Biochemist: The target is an HTH lysR-type domain-containing protein from Pseudomonadota, possibly just one domain of it: MPVSSKTEDLEAFLTVVDTGSFSSAANLLNQQVAKVSRAVTRLEDGLDVTLLNRTTRRLELTEEGELFLQYAETG

The starting binder is a nanobody: QVQLVESGGGLVQTGDSLRLSCAASGRTSDLHAMGWFRQAPGKERELVAAITESFGRAYYADFAKGRFTISRDNAKNMLYLRMSSLKPEDTAVYYCAAREYRGDIFDAENYDYWGQGTQVTVSS

Where do they meet?

Structural biologist: Every structure and outcome here is computed rather than measured. Numbering runs sequentially along each chain, without an antibody scheme. The nanobody's CDR2 and CDR3 loops cover helices and loops where the target's acidic Asp18, Glu66 and Glu73 lie among the hydrophobic Val17, Leu28 and Leu61.

Biochemist: What does I105T do in CDR3?

Structural biologist: It makes a poorer predicted binder than the start. Ile105 forms a backbone-to-backbone hydrogen bond with target Asp18, whereas the threonine design cannot be placed reliably. Threonine has the same backbone, so that bond does not explain the loss.

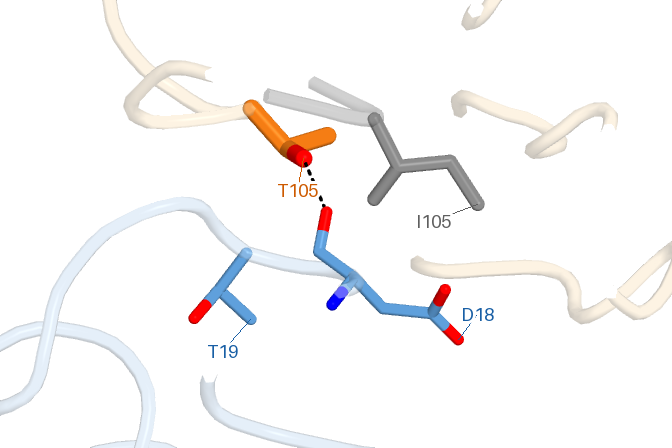
I105T near target Asp18 and Thr19, with the old side chain gray, the new one orange and target residues blue. Each close-up shows one of several predicted models, with close polar atoms joined by dashes; the text counts only contacts that most of the models share.

Biochemist: And R102Q, in the same loop?

Structural biologist: That is predicted to be harmful. Arg102 lies against target Val17 and Leu61 and forms a salt bridge with Glu66. Glutamine gives no dependable pose, plausibly because it lacks the charge.

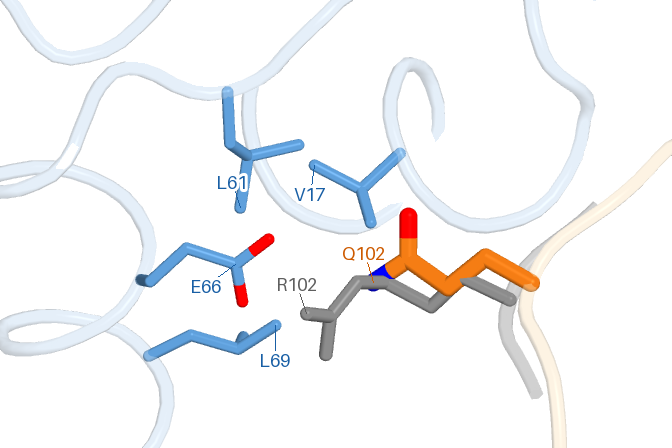
R102Q laid onto the earlier pose, beside target Val17, Leu61 and Glu66.

Biochemist: What about S54D+F55Y in CDR2?

Structural biologist: It comes out behind in the prediction. Both original residues touch target Glu73, and Phe55 also meets Leu14 and Ala72. The new placement is uncertain. Aspartate might repel Glu73, but the added tyrosine hydroxyl could also be responsible.

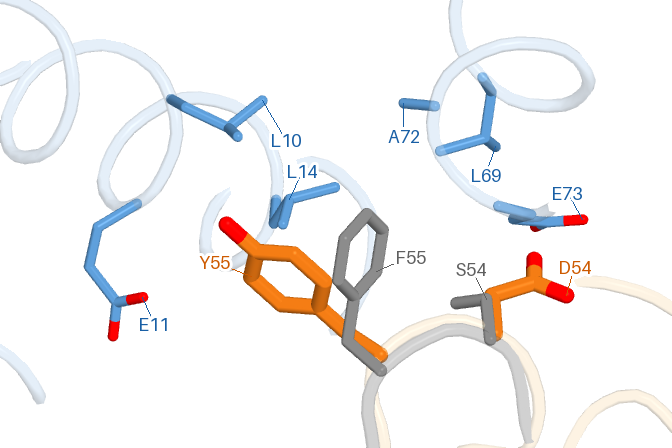
S54D+F55Y laid onto the earlier pose, near target Leu14, Ala72 and Glu73.

Biochemist: How does T52R+R102N fare?

Structural biologist: It is expected to be a weaker binder. Thr52 in CDR2 only grazes target Asp18, while replacing Arg102 removes Glu66's charged partner. No clear pose emerges, so an arginine at 52 apparently does not compensate.

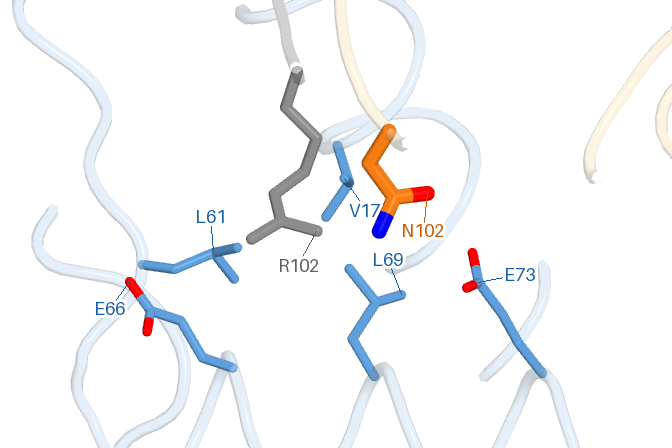
R102N with target Val17, Leu61 and Glu66.

Biochemist: And F55V alone?

Structural biologist: The change is predicted to be damaging. Valine may be too short to span target Leu14, Ala72 and Glu73 as the ring does, though its own contacts are unresolved.

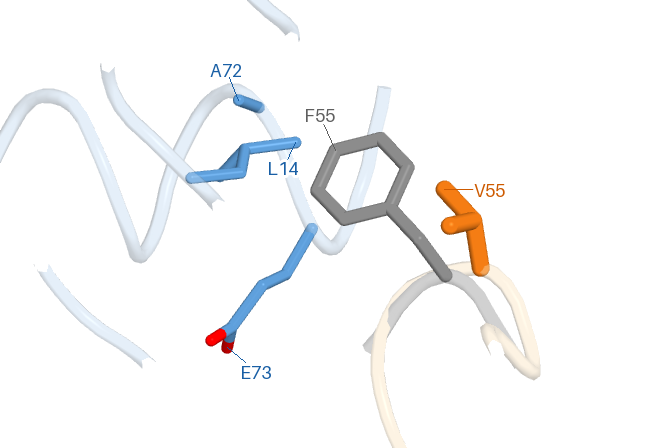
F55V laid onto the earlier pose, beside target Leu14, Ala72 and Glu73.

Biochemist: What happens with R102W?

Structural biologist: It comes out behind in the prediction, with no trustworthy pose. Tryptophan offers hydrophobic surface for target Val17 and Leu61 but no salt bridge to Glu66, again suggesting that charge matters.

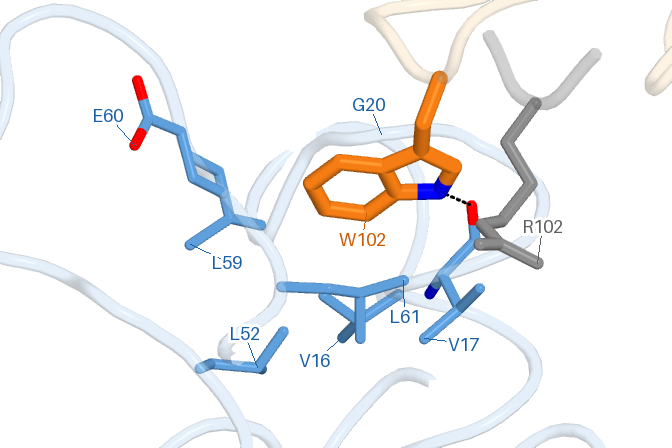
R102W among target Val17, Leu59 and Leu61.

Biochemist: And Y59D in CDR2?

Structural biologist: That design is a poorer predicted binder. Tyr59 hydrogen-bonds to target Asp18 and rests against it and Leu28. Aspartate's placement is uncertain, but it would probably sacrifice that packing and bring two negative charges together.

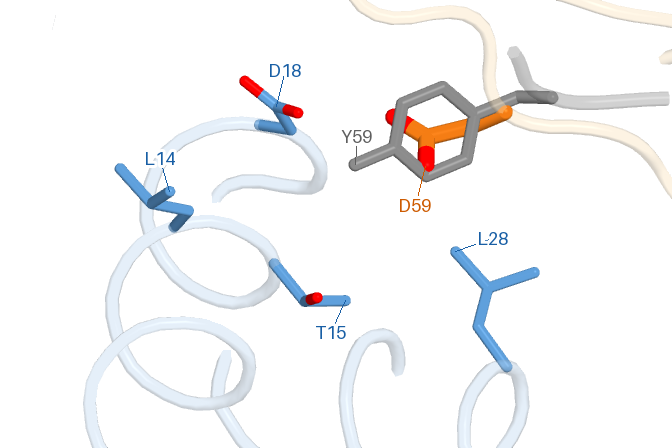
Y59D near target Asp18 and Leu28.

Biochemist: What about T52V+Y101G?

Structural biologist: It is a better predicted binder and replaces the start as the incumbent. Val52, like threonine, only brushes target Asp18, and position 101 in CDR3 makes no lasting contact either way. Elsewhere, Phe55 gains packing with target Leu10, and Arg102 a salt bridge with target Glu73. The benefit may be indirect, and neither change can be credited alone.

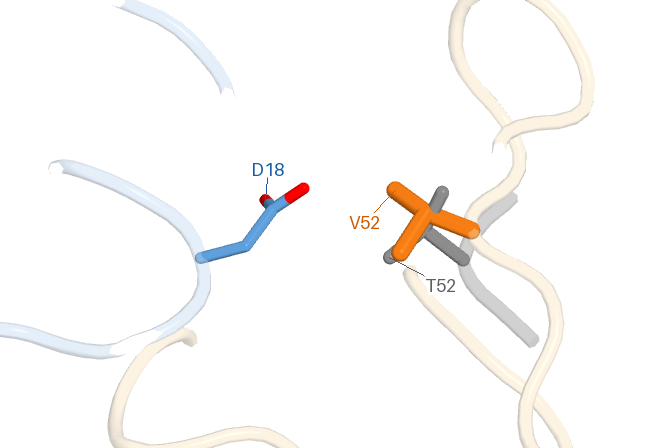
T52V beside target Asp18.

Biochemist: On that incumbent, what does Y59T+F106G do?

Structural biologist: It is predicted to be very damaging, leaving no reliable pose. Tyr59 and CDR3's Phe106 are the rings that meet target Leu28 in the starting design. Removing both, along with the tyrosine's hydrogen bond to Asp18, probably strips away too much interface.

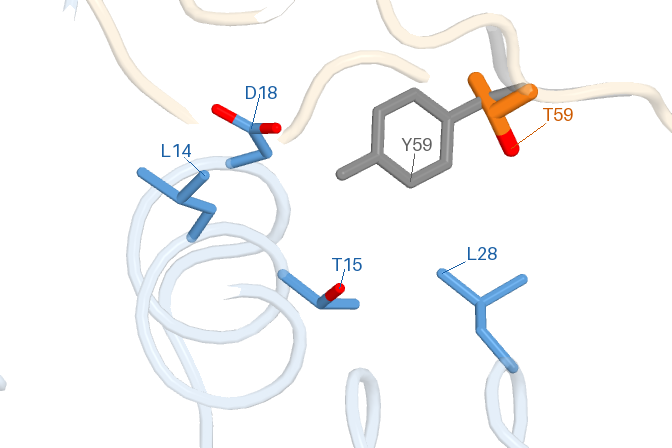
Y59T laid onto the earlier pose, near target Asp18 and Leu28.

Biochemist: And R57Y in CDR2?

Structural biologist: A much weaker binder is expected. The binder's Arg57 lies along target Leu14 and forms a salt bridge with Asp18. The tyrosine design cannot be placed convincingly, perhaps because that charge pair is gone.

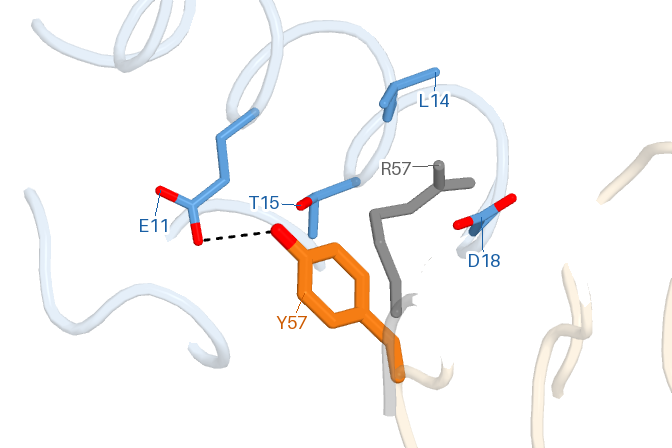
R57Y with target Glu11, Leu14 and Asp18.

Biochemist: How about R102I+D104Q in CDR3?

Structural biologist: It comes out behind in the prediction. Ile102 keeps arginine's contact with target Leu69 and adds Leu61, but loses the Glu73 salt bridge. Position 104 trades packing against target Thr19 for hydrogen bonds to the backbone of Val17, Asp18 and Leu59. The binder's Ser54 and Phe106 gain contacts too, so the lost charge pair may outweigh several new interactions.

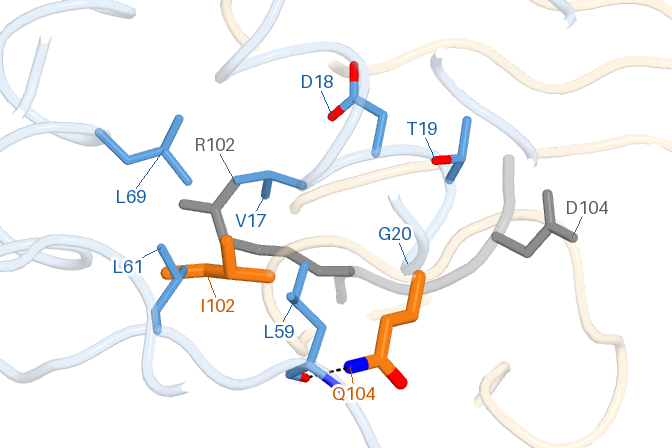
R102I+D104Q among target Val17, Asp18, Leu59, Leu61 and Leu69.

Biochemist: What does S54Y+Y59K give?

Structural biologist: A far poorer predicted binder, with no settled pose. A bulky ring replaces the serine against target Glu73, and lysine replaces the tyrosine on Asp18 and Leu28. Crowding or lost packing could each explain it.

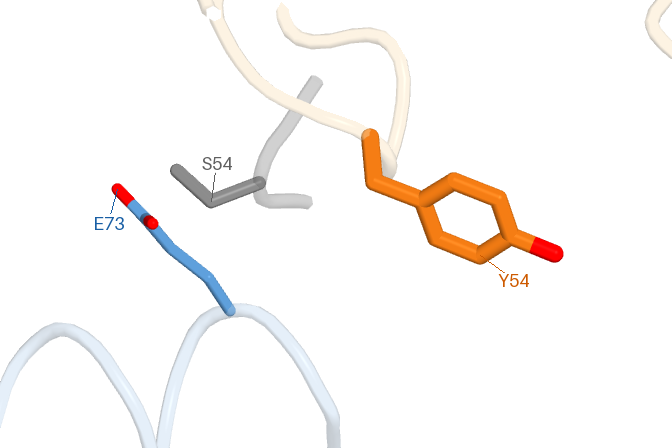
S54Y laid onto the earlier pose, beside target Glu73.

Biochemist: And H32K+F55I?

Structural biologist: The pair is predicted to be very harmful. His32 in CDR1 just skims target Asp18 and Glu73, while Phe55 sits against target Leu10, Leu14 and Ala72. The new contacts are uncertain. Isoleucine may lack reach, like valine, but the lysine could contribute.

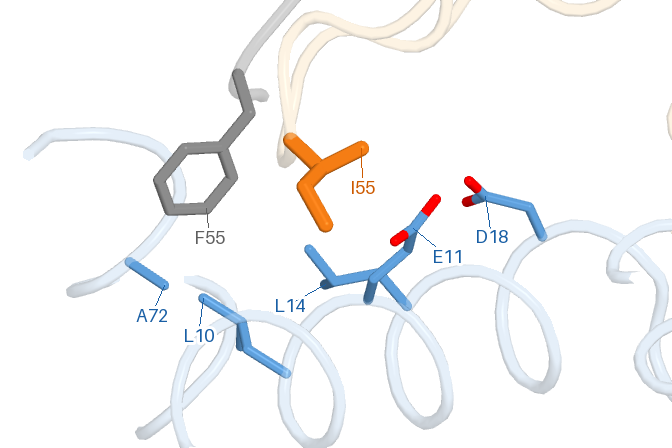
F55I laid onto the earlier pose, near target Leu10, Leu14 and Ala72.

Biochemist: What about R99Q in CDR3?

Structural biologist: It is predicted to be helpful and joins the incumbent. Neither residue holds a steady contact with the target, but the pose shifts. His32 now hydrogen-bonds to the backbone of target Asp18, Val52 nestles against that aspartate, and Ser54 hydrogen-bonds to target Glu73. Phe55 leaves target Leu10, and both it and the binder's Arg57 leave Leu14. The effect seems indirect, perhaps through loop shape.

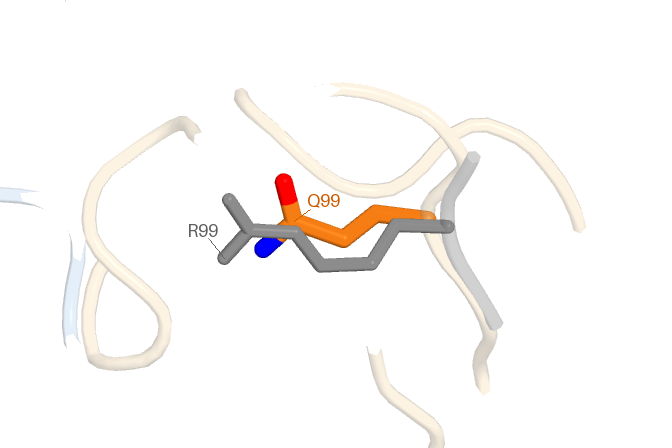
R99Q, with the old binder laid onto the new pose and no target residue close enough to draw.

Biochemist: How does F55K+N110G fare?

Structural biologist: It comes out ahead in the prediction and becomes the incumbent. Lys55 keeps phenylalanine's packing against target Glu73 and adds a hydrogen bond to its backbone. In CDR3, Asn110 has no steady contact, whereas the Gly110 backbone bonds to target Arg58. His32 gains a bond to the backbone of target Val17, while Arg102 gains packing there and a backbone pairing with target Leu59. Lysine may suit the acidic surroundings and glycine may let the loop approach, but their shares cannot be separated.

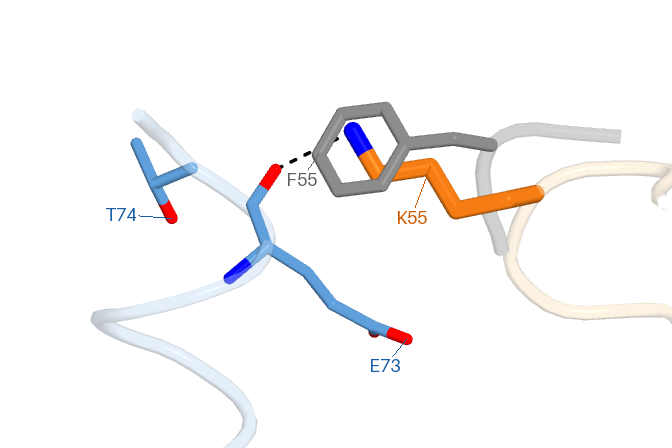
F55K beside target Glu73 and Thr74.

Biochemist: And H32N+G110W?

Structural biologist: That is expected to be a much weaker binder. Asn32 loses histidine's bonds to the backbone of target Val17 and Asp18. Trp110 leans on the target's Arg57 and Arg58 in place of glycine's hydrogen bond. Arg102 swaps its backbone bond from target Leu59 to Arg58, and the binder's Asp112 loses its salt bridge with Arg58. The bulky ring may be displacing the loop.

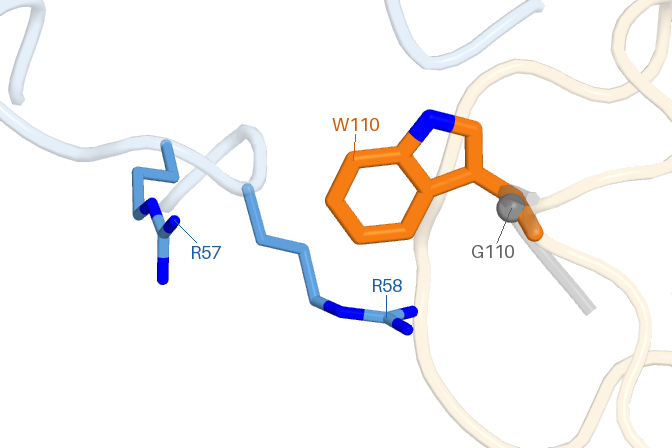
G110W with target Arg57 and Arg58.

Biochemist: What does G101T+F106H do?

Structural biologist: It falls far behind in the prediction. Position 101 hardly reaches target Arg58 either way. Phe106 covers target Ser24 and Leu28, while histidine touches and hydrogen-bonds to Ser24 but abandons Leu28. The binder's His32, Lys55 and Arg102 also lose bonds to the target backbone. Lost hydrophobic packing or a stiffer loop could be responsible.

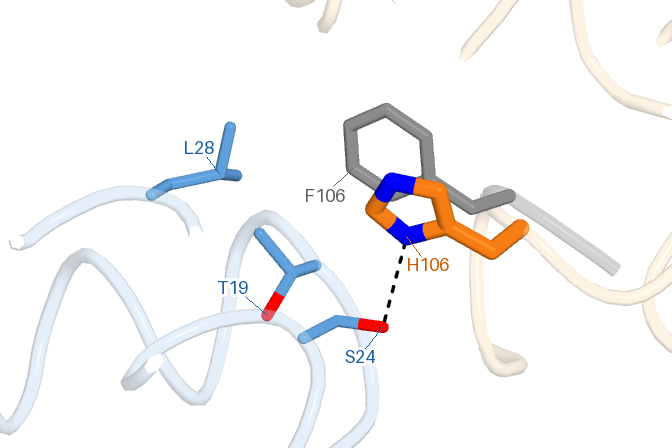
F106H near target Thr19, Ser24 and Leu28.

Biochemist: And G103A+Y111D in CDR3?

Structural biologist: It is predicted to be strongly damaging. Gly103 lightly touches target Thr19, Gly20 and Arg58, and alanine only Thr19. Asp111 loses tyrosine's faint contact with target Arg58, and His32 its bond to target Val17. These small differences do not readily explain so large a drop.

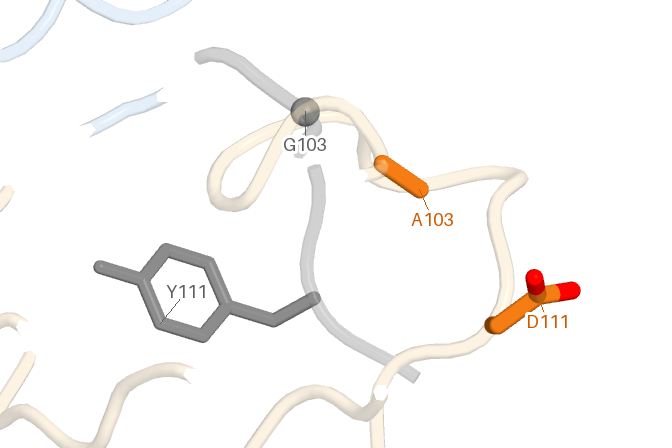
G103A+Y111D, with the old binder laid onto the new pose and no target residue close enough to draw.

Biochemist: What about R57Y+F106K?

Structural biologist: It is a far poorer predicted binder. Tyr57 touches target Leu28 instead of forming arginine's salt bridge with Asp18. Lys106 exchanges packing against target Ser24 and Leu28 for hydrogen bonds to Ser23 and Ser24. The binder moves, and Lys55 leaves target Glu73 for Asp18, apparently an inadequate substitute for the original arrangement.

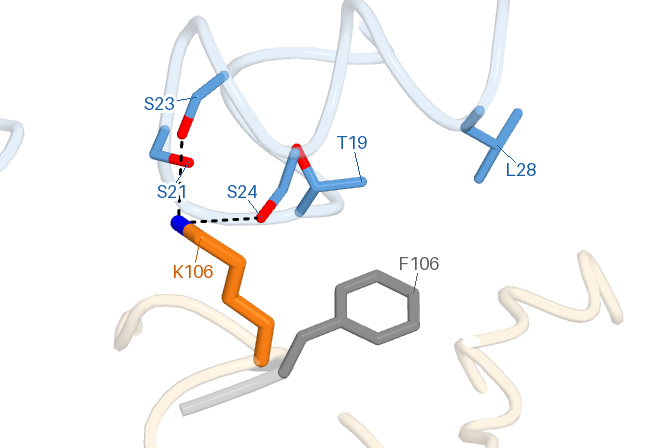
F106K near target Ser23, Ser24 and Leu28.

Biochemist: Which design is best overall?

Structural biologist: The one carrying T52V+F55K+R99Q+Y101G+N110G, a far better predicted binder than the start, with a confidently modelled interface: QVQLVESGGGLVQTGDSLRLSCAASGRTSDLHAMGWFRQAPGKERELVAAIVESKGRAYYADFAKGRFTISRDNAKNMLYLRMSSLKPEDTAVYYCAAQEGRGDIFDAEGYDYWGQGTQVTVSS

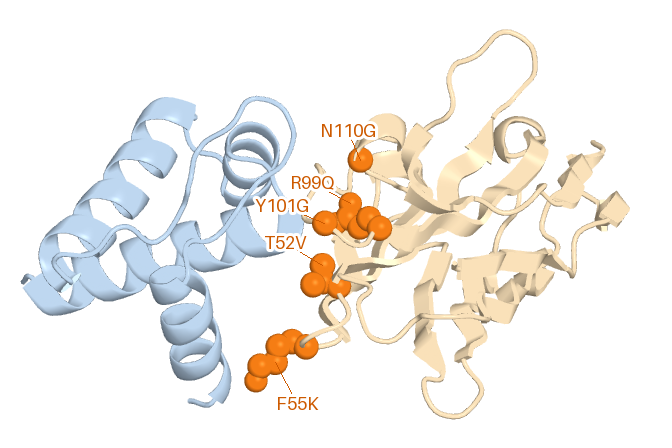
The final complex, with the target pale blue, the binder pale orange and side chains that differ from the start as orange spheres.

Biochemist: So what does this target want from a binder?

Structural biologist: The predictions favor surrounding target Asp18 with a positive Arg57, an aromatic hydrogen-bond donor in Tyr59, a compact Val52 and a His32 that reaches the backbone. They favor long, positive side chains at 102 and 55, facing target Glu66 and Glu73 respectively, and a hydrophobic ring at 106 over target Leu28. The binder's Asp104 bonds to target Ser21 and Ser24, Ile105 holds target Thr19, and Gly110 and Asp112 engage target Arg58.

They disfavor removing the charge at 57 or 102, an acid at 59, threonine at 105 and short, branched residues at 55. Polar replacements at 106 and enlarging the glycines at 101, 103 or 110 also look unfavorable, though that evidence comes only from paired changes.